# Substitutions in a nanobody against a DUF4440 domain-containing protein

The starting design is a 113-residue nanobody (VHH) modelled with all three CDR loops against a DUF4440 domain-containing protein from Bacteroidota. Every structure and binding outcome here is a prediction from a computed interface, not a measurement.

Target sequence: MKNLFFYLTLVIISACSGSSTQEVIDTDLAFSELSASQGMNHAFLTYAHDSAVMLRKNHEPILGSRAMHELFNAPDSSFTLTWKPSYATIAQSGELAYTYGIYTLTAGQDTSFGTYVTIWKKTAQGWRWVLDSGNAGLGIKNQ

Starting nanobody: QVQLQESGGGLVQAGGSLRLSCAASGNPLGLDNMGWYRQAPGKEREFVAAIYFNDAISYADSVKGRFTISRDNAKNTVYLQMNSLKPEDTAVYYCASKQAGYWGQGTQVTVSS

The predicted pose of the binder on its target:
């Protein structure tokens, strides 16, 4: 009696529908990579939530999709903004997260640094930023 | 509609100083990344200085140490303090919103020897 070949059935394990901290980190890194490759304006508009809020020094909160499109209206190839998350966390519900880290702004041969916080909301299209803010500089480090 | 208007240009002797102003009108959202550019007769427009949304500042090498960009958000105004002026600084100076793509009409700076 000849043995039959065993059918190898590939079981595609459905991923849990929950969100993870790694997804948020990967989203923030992809956001930074897009800023590096296609410019800050394009990256911020691509990842913006419709209810996005930008907080700037000496300015009232800048609110919503229309304001974001006005703020990020033109490409600017004379500077590059990139960043790297130092930390990410996600709410227990999986729909809200934040990242913070260090940003780098490069303009010609000049480089400057600062800190940022980005708040994320999960949508059907992935994570979108709902609040962004930052501060210039890293201070003076003790030796 | 954002309108940018430069002022403060004029004739000055070499070694002198001028302060340019760029006033924005309307309800401007695009003052976060502002720049100064200049164009001398027969030359291409060139970058001079910029101030970014995080208050970081960049200068062209030819003006570092002599020019200072600043802004007053309460007045919707960006400034260019120009010290130790040289004849080579003679140009029409333009301000621009780097994010929103608006440009001013320019102000003439003439530095005589």
């Amino acid at each position: 009696m000849k043995n039959l070949f065993f059918y190898l059935t590939l079981v595609i394990i459905s991923a849990c529908s929950g969100s993870s901290t790694q997804e948020v980190i990967d989203t923030d890194l992809a956001f930074s990579e897009l800023s590096a490759s296609q410019g800050m304006n394009h990256a911020f508009l691509t990842y913006a939530h419709d209810s996005a809020v930008m907080l700037r020094k000496n300015h009232e909160p800048i609110l919503g999709s229309r304001a974001m499109h006005e703020l990020f209206n033109a490409p600017d190839s004379s500077f590059t903004l990139t960043w790297k998350p130092s930390y990410a966390t996600i709410a227990q519900s999986g729909e809200l997260a934040y990242t913070y880290g260090i940003y780098t702004l490069t303009a010609g041969q000049d480089t400057s640094f600062g800190t940022y916080v980005t708040i994320w909301k999960k949508t059907a299209q992935g994570w979108r930023w709902v609040l962004d803010s930052g501060n210039a500089g890293l201070g003076i480090k003790n030796q | 509609q954002v309108q940018l208007q430069e002022s403060g240009g004029g004739l000055v002797q070499a070694g002198g100083s001028l302060r340019l102003s760029c006033a924005a009108s309307g309800n401007p959202l695009g003052l976060d990344n502002m720049g100064w550019y200049r164009q001398a007769p027969g030359k291409e427009r060139e970058f001079v200085a910029a101030i970014y949304f995080n208050d970081a500042i960049s200068y062209a090498d030819s003006v570092k140490g002599r020019f200072t960009i600043s802004r007053d958000n309460a007045k919707n105004t960006v400034y260019l303090q120009m010290n130790s002026l040289k004849p080579e600084d003679t140009a029409v100076y333009y301000c621009a919103s780097k994010q929103a793509g608006y440009w001013g009409q320019g102000t003439q700076v003439t530095v005589s020897s």

Numbering is sequential along each chain rather than by an antibody scheme. CDR1 lies against the target's helical Ala67 and Glu70 and pairs with its Arg56. CDR2 covers target strand residues, including Leu81, Tyr103 and Leu105, while CDR3 reaches target Met40, Leu71 and Asp76. Each round modifies the parent sequence, the best design up to that point.

## Round 1: D55G

Binder Asp55, in CDR2, forms a salt bridge with target Lys57. The glycine variant scores below the parent sequence and is dropped. Its placement on the target is uncertain, plausibly because the charge pair is gone and the loop is more flexible.

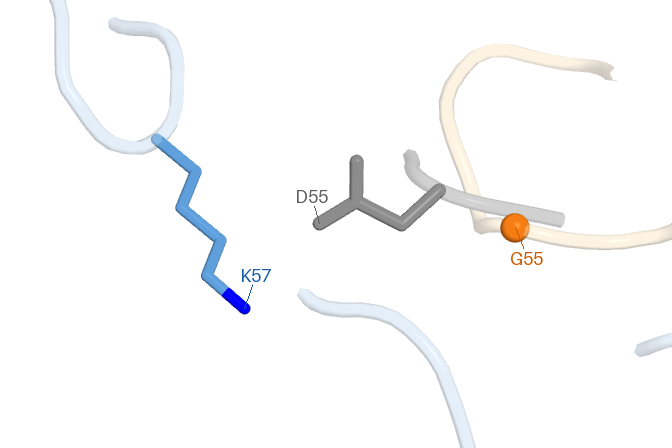
D55G beside target Lys57, with the old side chain gray, the new one orange and target residues blue, as in all close-ups. Dashes in these pictures mark polar contacts in a single prediction; the description keeps to bonds found in a majority of the models.

## Round 2: Y52I and N54F

In CDR2, Tyr52 rests on target Phe79, Leu105 and Ala107, and Asn54 hydrogen-bonds to target Tyr103. The pair is strongly disfavored by the calculation and discarded. No reliable binding mode emerges; losing either the aromatic ring or the polar amide could be responsible.

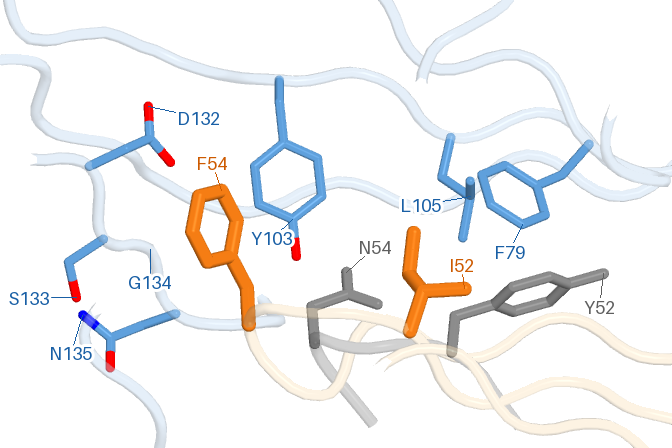
Y52I and N54F near target Phe79, Tyr103 and Leu105.

## Round 3: F53Y and A100N

CDR2 Phe53 sits against target Arg56, Leu81 and Leu105, while CDR3 Ala100 only grazes target Ala74. This variant falls far behind in the prediction and is not kept. The model cannot place it confidently. A hydroxyl may be costly among leucines, although A100N could also contribute.

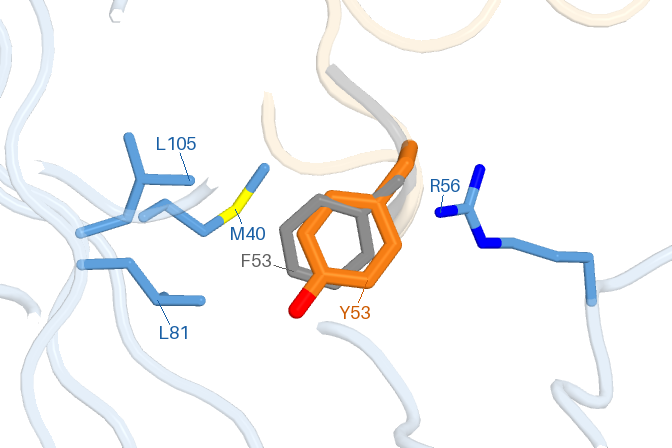
F53Y among target Met40, Arg56, Leu81 and Leu105.

## Round 4: D32S, Y52W and F53H

CDR1 Asp32 forms a salt bridge with target Arg56, and binder Tyr52 and Phe53 cover the patch around target Leu105. Together the substitutions are predicted to be severely damaging and are rejected. No dependable pose remains, and the lost charge, bulkier tryptophan and more polar histidine cannot be judged separately.

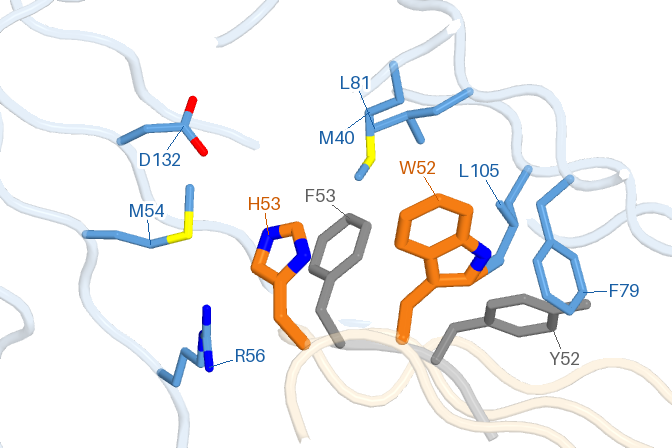
Y52W and F53H near target Arg56, Phe79, Leu81 and Leu105.

## Round 5: N54G

Binder Asn54 both touches and hydrogen-bonds to target Tyr103. Glycine scores far below the parent sequence, so asparagine stays. The variant has no well-defined pose, suggesting that the amide helps anchor CDR2 to the target strand.

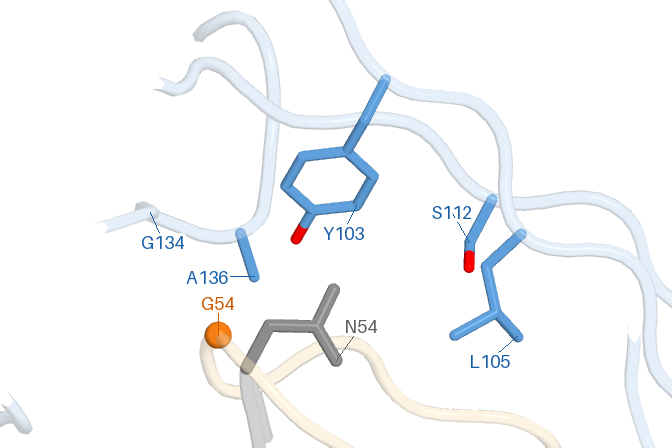
N54G opposite target Tyr103, Leu105 and Ser112.

## Round 6: S58R

Ser58, in CDR2, hydrogen-bonds to target Asp110. Arginine outperforms it in silico and enters the parent sequence. The longer side chain lies along target Ala107 and Gly108; binder Phe53 also gains target Phe79, while binder Asn54 loses its packing against target Tyr103. Greater reach, and positive charge near an aspartate, probably help.

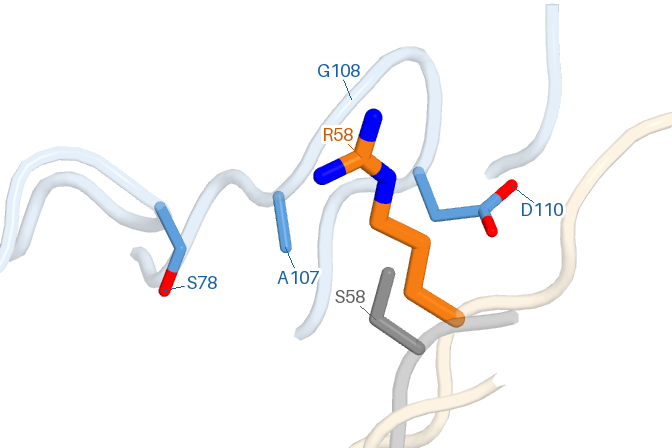
S58R beside target Ala107, Gly108 and Asp110.

## Round 7: I57L and R58M

In CDR2, Ile57 brushes target Asp110, and Arg58 contacts target Ala107 and Gly108. The double substitution comes out behind in the prediction and is set aside. Leu57 finds no consistent partner, and Met58 retains only target Ala107. Minor gains elsewhere apparently fail to compensate; the missing charge may matter, but is not isolated here.

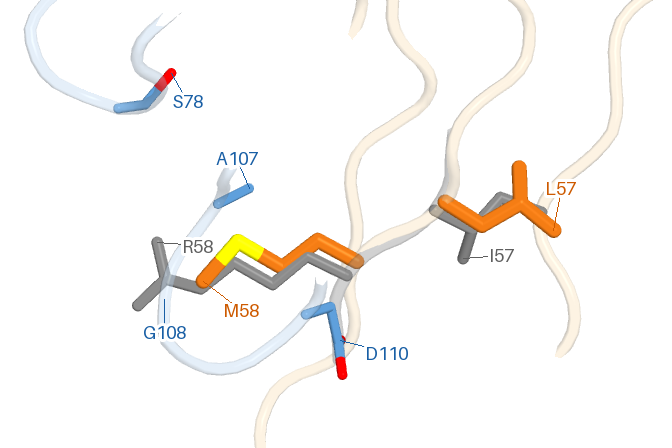
I57L and R58M near target Ala107, Gly108 and Asp110.

## Round 8: D32E and N33R

In CDR1, Asp32 now engages target His59 as well as Arg56, while Asn33 lightly touches target Asp76 and Phe79. The calculation heavily disfavors the pair, which is abandoned. The pose becomes uncertain. Both replacements are longer, so crowding is possible even though glutamate preserves the negative charge.

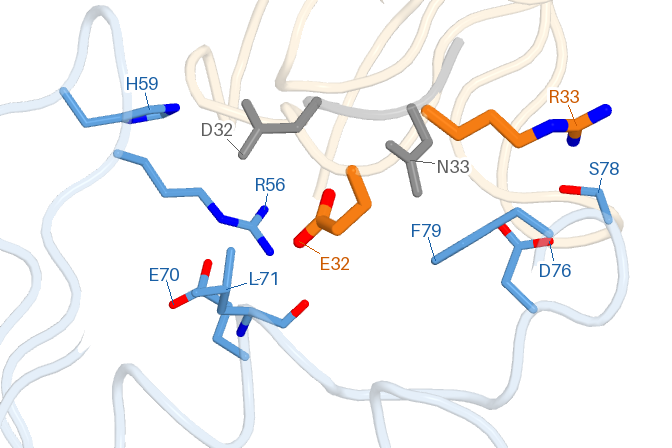
D32E and N33R, laid onto the earlier design's pose, near target Arg56, His59, Asp76 and Phe79.

## Round 9: N54D

Binder Asn54 now hydrogen-bonds to target Tyr103 and Ser112. Aspartate underperforms by a wide margin in silico and is not adopted. Despite its similar shape, it yields no trustworthy pose. With the glycine result, this suggests a need for a neutral side chain that can donate hydrogen bonds.

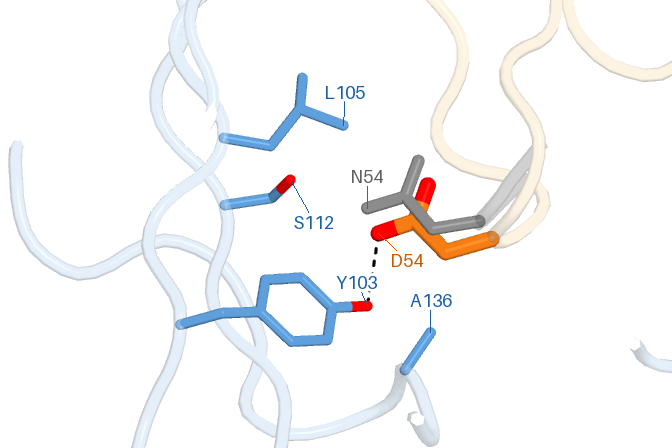
N54D facing target Tyr103 and Ser112.

## Round 10: N33T and A56F

CDR1 Asn33 has marginal contact with target Asp76 and Phe79, as does CDR2 Ala56 with target Leu105 and Ser112. The variant scores far above the parent sequence and replaces it. Thr33 settles against target Phe79, and Phe56 covers target Asp110 and Ser112. Binder Asn27 also gains target Glu70, and binder Lys98 gains target Ala74 and Asp76. Filling loosely occupied space likely helps, although neither substitution can be credited alone.

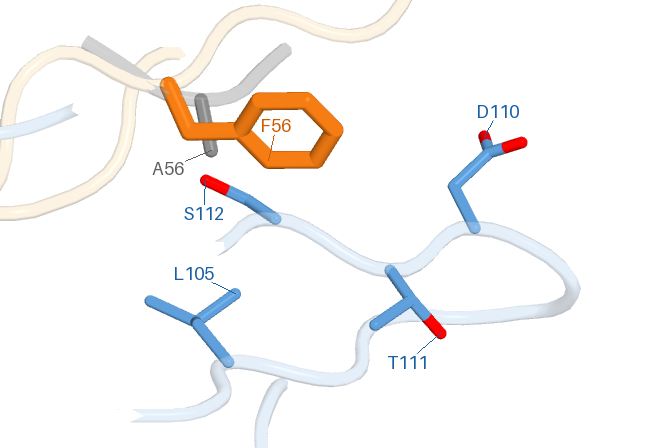
A56F over target Leu105, Asp110 and Ser112.

## Round 11: R58K

Binder Arg58 now lies against target Ala107 and Asp110, hydrogen-bonding to the former's backbone and forming a salt bridge with the latter. Lysine is disfavored by the calculation, and arginine remains. Lys58 keeps both polar interactions but loses the packing, and CDR1 and CDR3 contacts change somewhat. Arginine's broad guanidinium group therefore seems to offer more than charge.

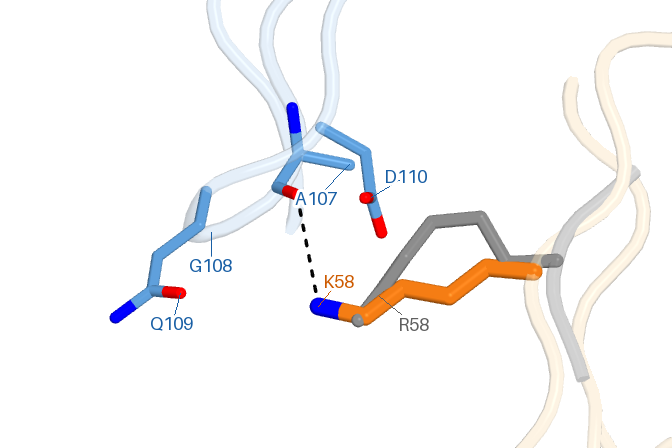
R58K beside target Ala107 and Asp110.

## Round 12: L31M and K98R

CDR1 Leu31 has no persistent target contact, whereas CDR3 Lys98 leans on target Ala74 and Asp76. The combination lands far behind in the prediction and is discarded. Met31 stays unengaged, Arg98 only skims those target residues, and the nanobody shifts. Binder Asn27 and Arg58 lose packing against target Glu70 and Asp110, respectively, which may outweigh the new hydrogen bonds from binder Gln99 and Tyr102.

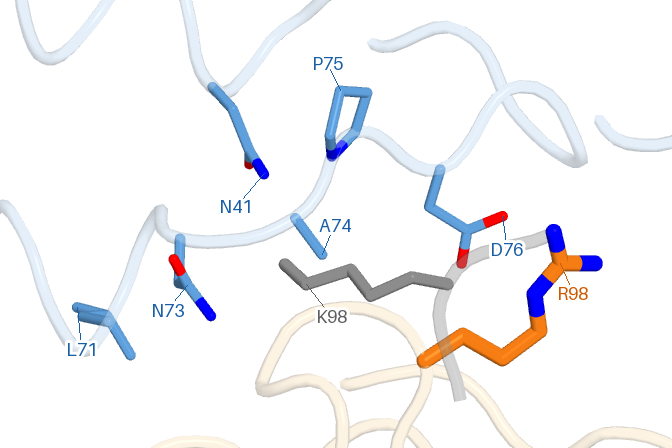
K98R near target Ala74, Pro75 and Asp76.

## Round 13: Y52T

Binder Tyr52 spans target Phe79, Leu105 and Ala107. Threonine is predicted to be highly damaging, so tyrosine is retained. No convincing pose is found, perhaps because a small, partly polar side chain covers this hydrophobic patch poorly.

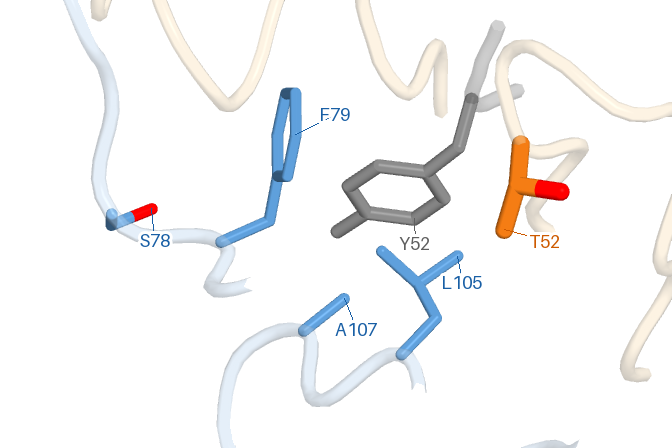
Y52T opposite target Phe79, Leu105 and Ala107.

## Round 14: G30I, L31M and Q99G

CDR1 Gly30 and Leu31 lack stable target contacts. CDR3 Gln99 hydrogen-bonds to target Ser77 and the backbone of target Ser78. The three substitutions are predicted to be advantageous together and are carried forward. Ile30 grazes target Glu70 and Asn73, Met31 remains unengaged, and the Gly99 backbone hydrogen-bonds to target Asp76. These contacts do not clearly explain the gain; altered loop conformations may contribute.

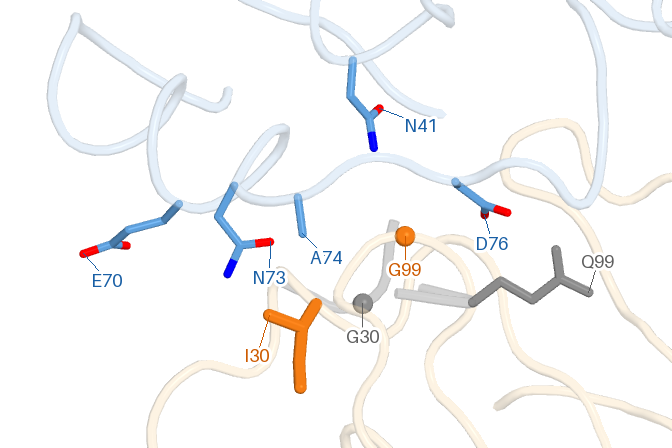
G30I and Q99G near target Glu70, Asn73 and Asp76, with the old binder laid onto the new pose.

## Round 15: T33S, K98V and G99W

Binder Thr33 contacts target Phe79, Lys98 now only brushes target Pro75 and Asp76, and Gly99 bonds to target Asp76. The variant underperforms in silico, leaving the parent sequence unchanged. In a shifted pose, Trp99 nestles among target Met40, Arg56, Leu71 and Phe72 and adds hydrogen bonds, while Val98 engages target Ser78 and Phe79. However, Ser33 largely releases target Phe79, and binder Phe53 loses target Met40. The richer CDR3 interface may come at the expense of existing packing.

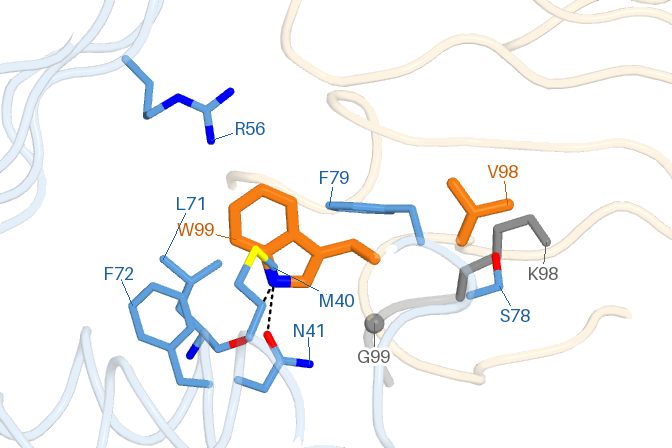
K98V and G99W among target Met40, Arg56, Leu71, Phe72, Ser78 and Phe79.

## Round 16: I30S and F56L

Binder Ile30 lightly meets target Glu70 and Asn73, and Phe56 covers target Asp110 and Ser112. The pair scores below the parent sequence and is dropped. Ser30 has no lasting contact, and Leu56 reaches only target Ser112. Reduced coverage at either site could explain the decline.

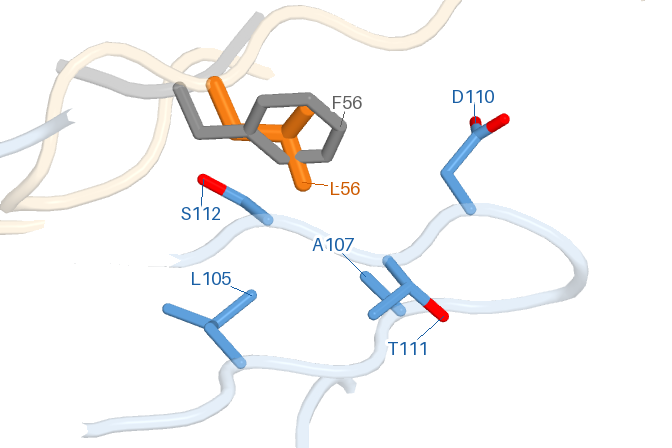
F56L near target Asp110 and Ser112.

## Round 17: Y52V

Binder Tyr52 now rests on target Phe79 and Ala107. Valine comes out behind in the prediction and is not kept. The complex holds together, with Val52 against target Phe79 and Leu105 and binder Phe56 reaching target Ala107. Valine may preserve hydrophobic contact better than threonine while covering less surface than tyrosine.

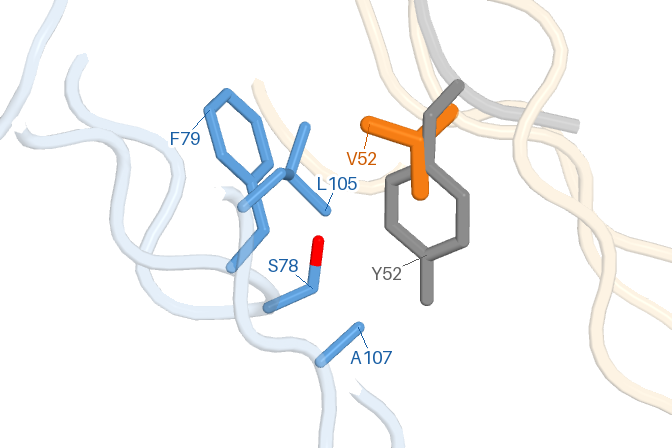
Y52V beside target Phe79, Leu105 and Ala107.

## Final design

The best design, from round 14, carries G30I, L31M, N33T, A56F, S58R and Q99G. It scores far above the starting nanobody, and its predicted interface is confident.

Final sequence: QVQLQESGGGLVQAGGSLRLSCAASGNPLIMDTMGWYRQAPGKEREFVAAIYFNDFIRYADSVKGRFTISRDNAKNTVYLQMNSLKPEDTAVYYCASKGAGYWGQGTQVTVSS

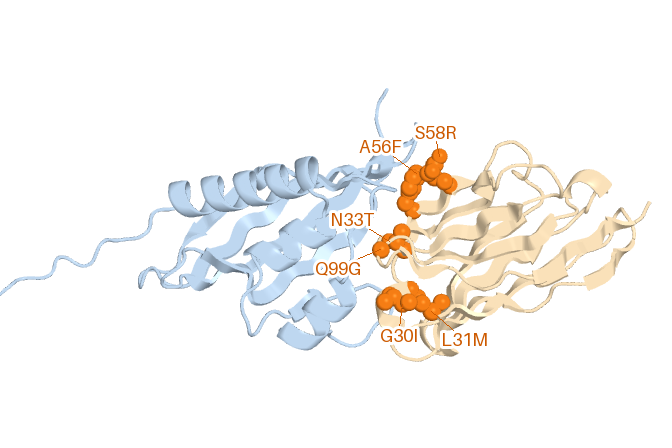
The whole final complex, with the target pale blue, the binder pale orange and side chains that differ from the start as orange spheres.

## What the predictions favor

CDR2 carries most of the modelled interface. The predictions favor binder Tyr52 and Phe53 over the hydrophobic surface around target Phe79, Leu81 and Leu105, a neutral Asn54 bonding to target Tyr103 and Ser112, and an acidic Asp55 facing target Lys57. They also favor arginine at binder position 58, supplying both charge and packing at target Ala107 and Asp110.

With evidence only from combined substitutions, the calculations prefer binder Phe56 over target Asp110 and Ser112, a short acidic Asp32 at target Arg56, compact Thr33 against target Phe79, and Gly99 beside target Asp76. Binder Leu29, never varied, adds hydrophobic contact with target Ile62, Ala67 and Leu71.

The predictions argue against shrinking binder Tyr52, removing or charging the Asn54 amide, and assuming that lysine can stand in for arginine. Bulkier CDR3 residues also warrant caution: the variants carrying Arg98 or Trp99 shift the pose and score lower despite forming new contacts.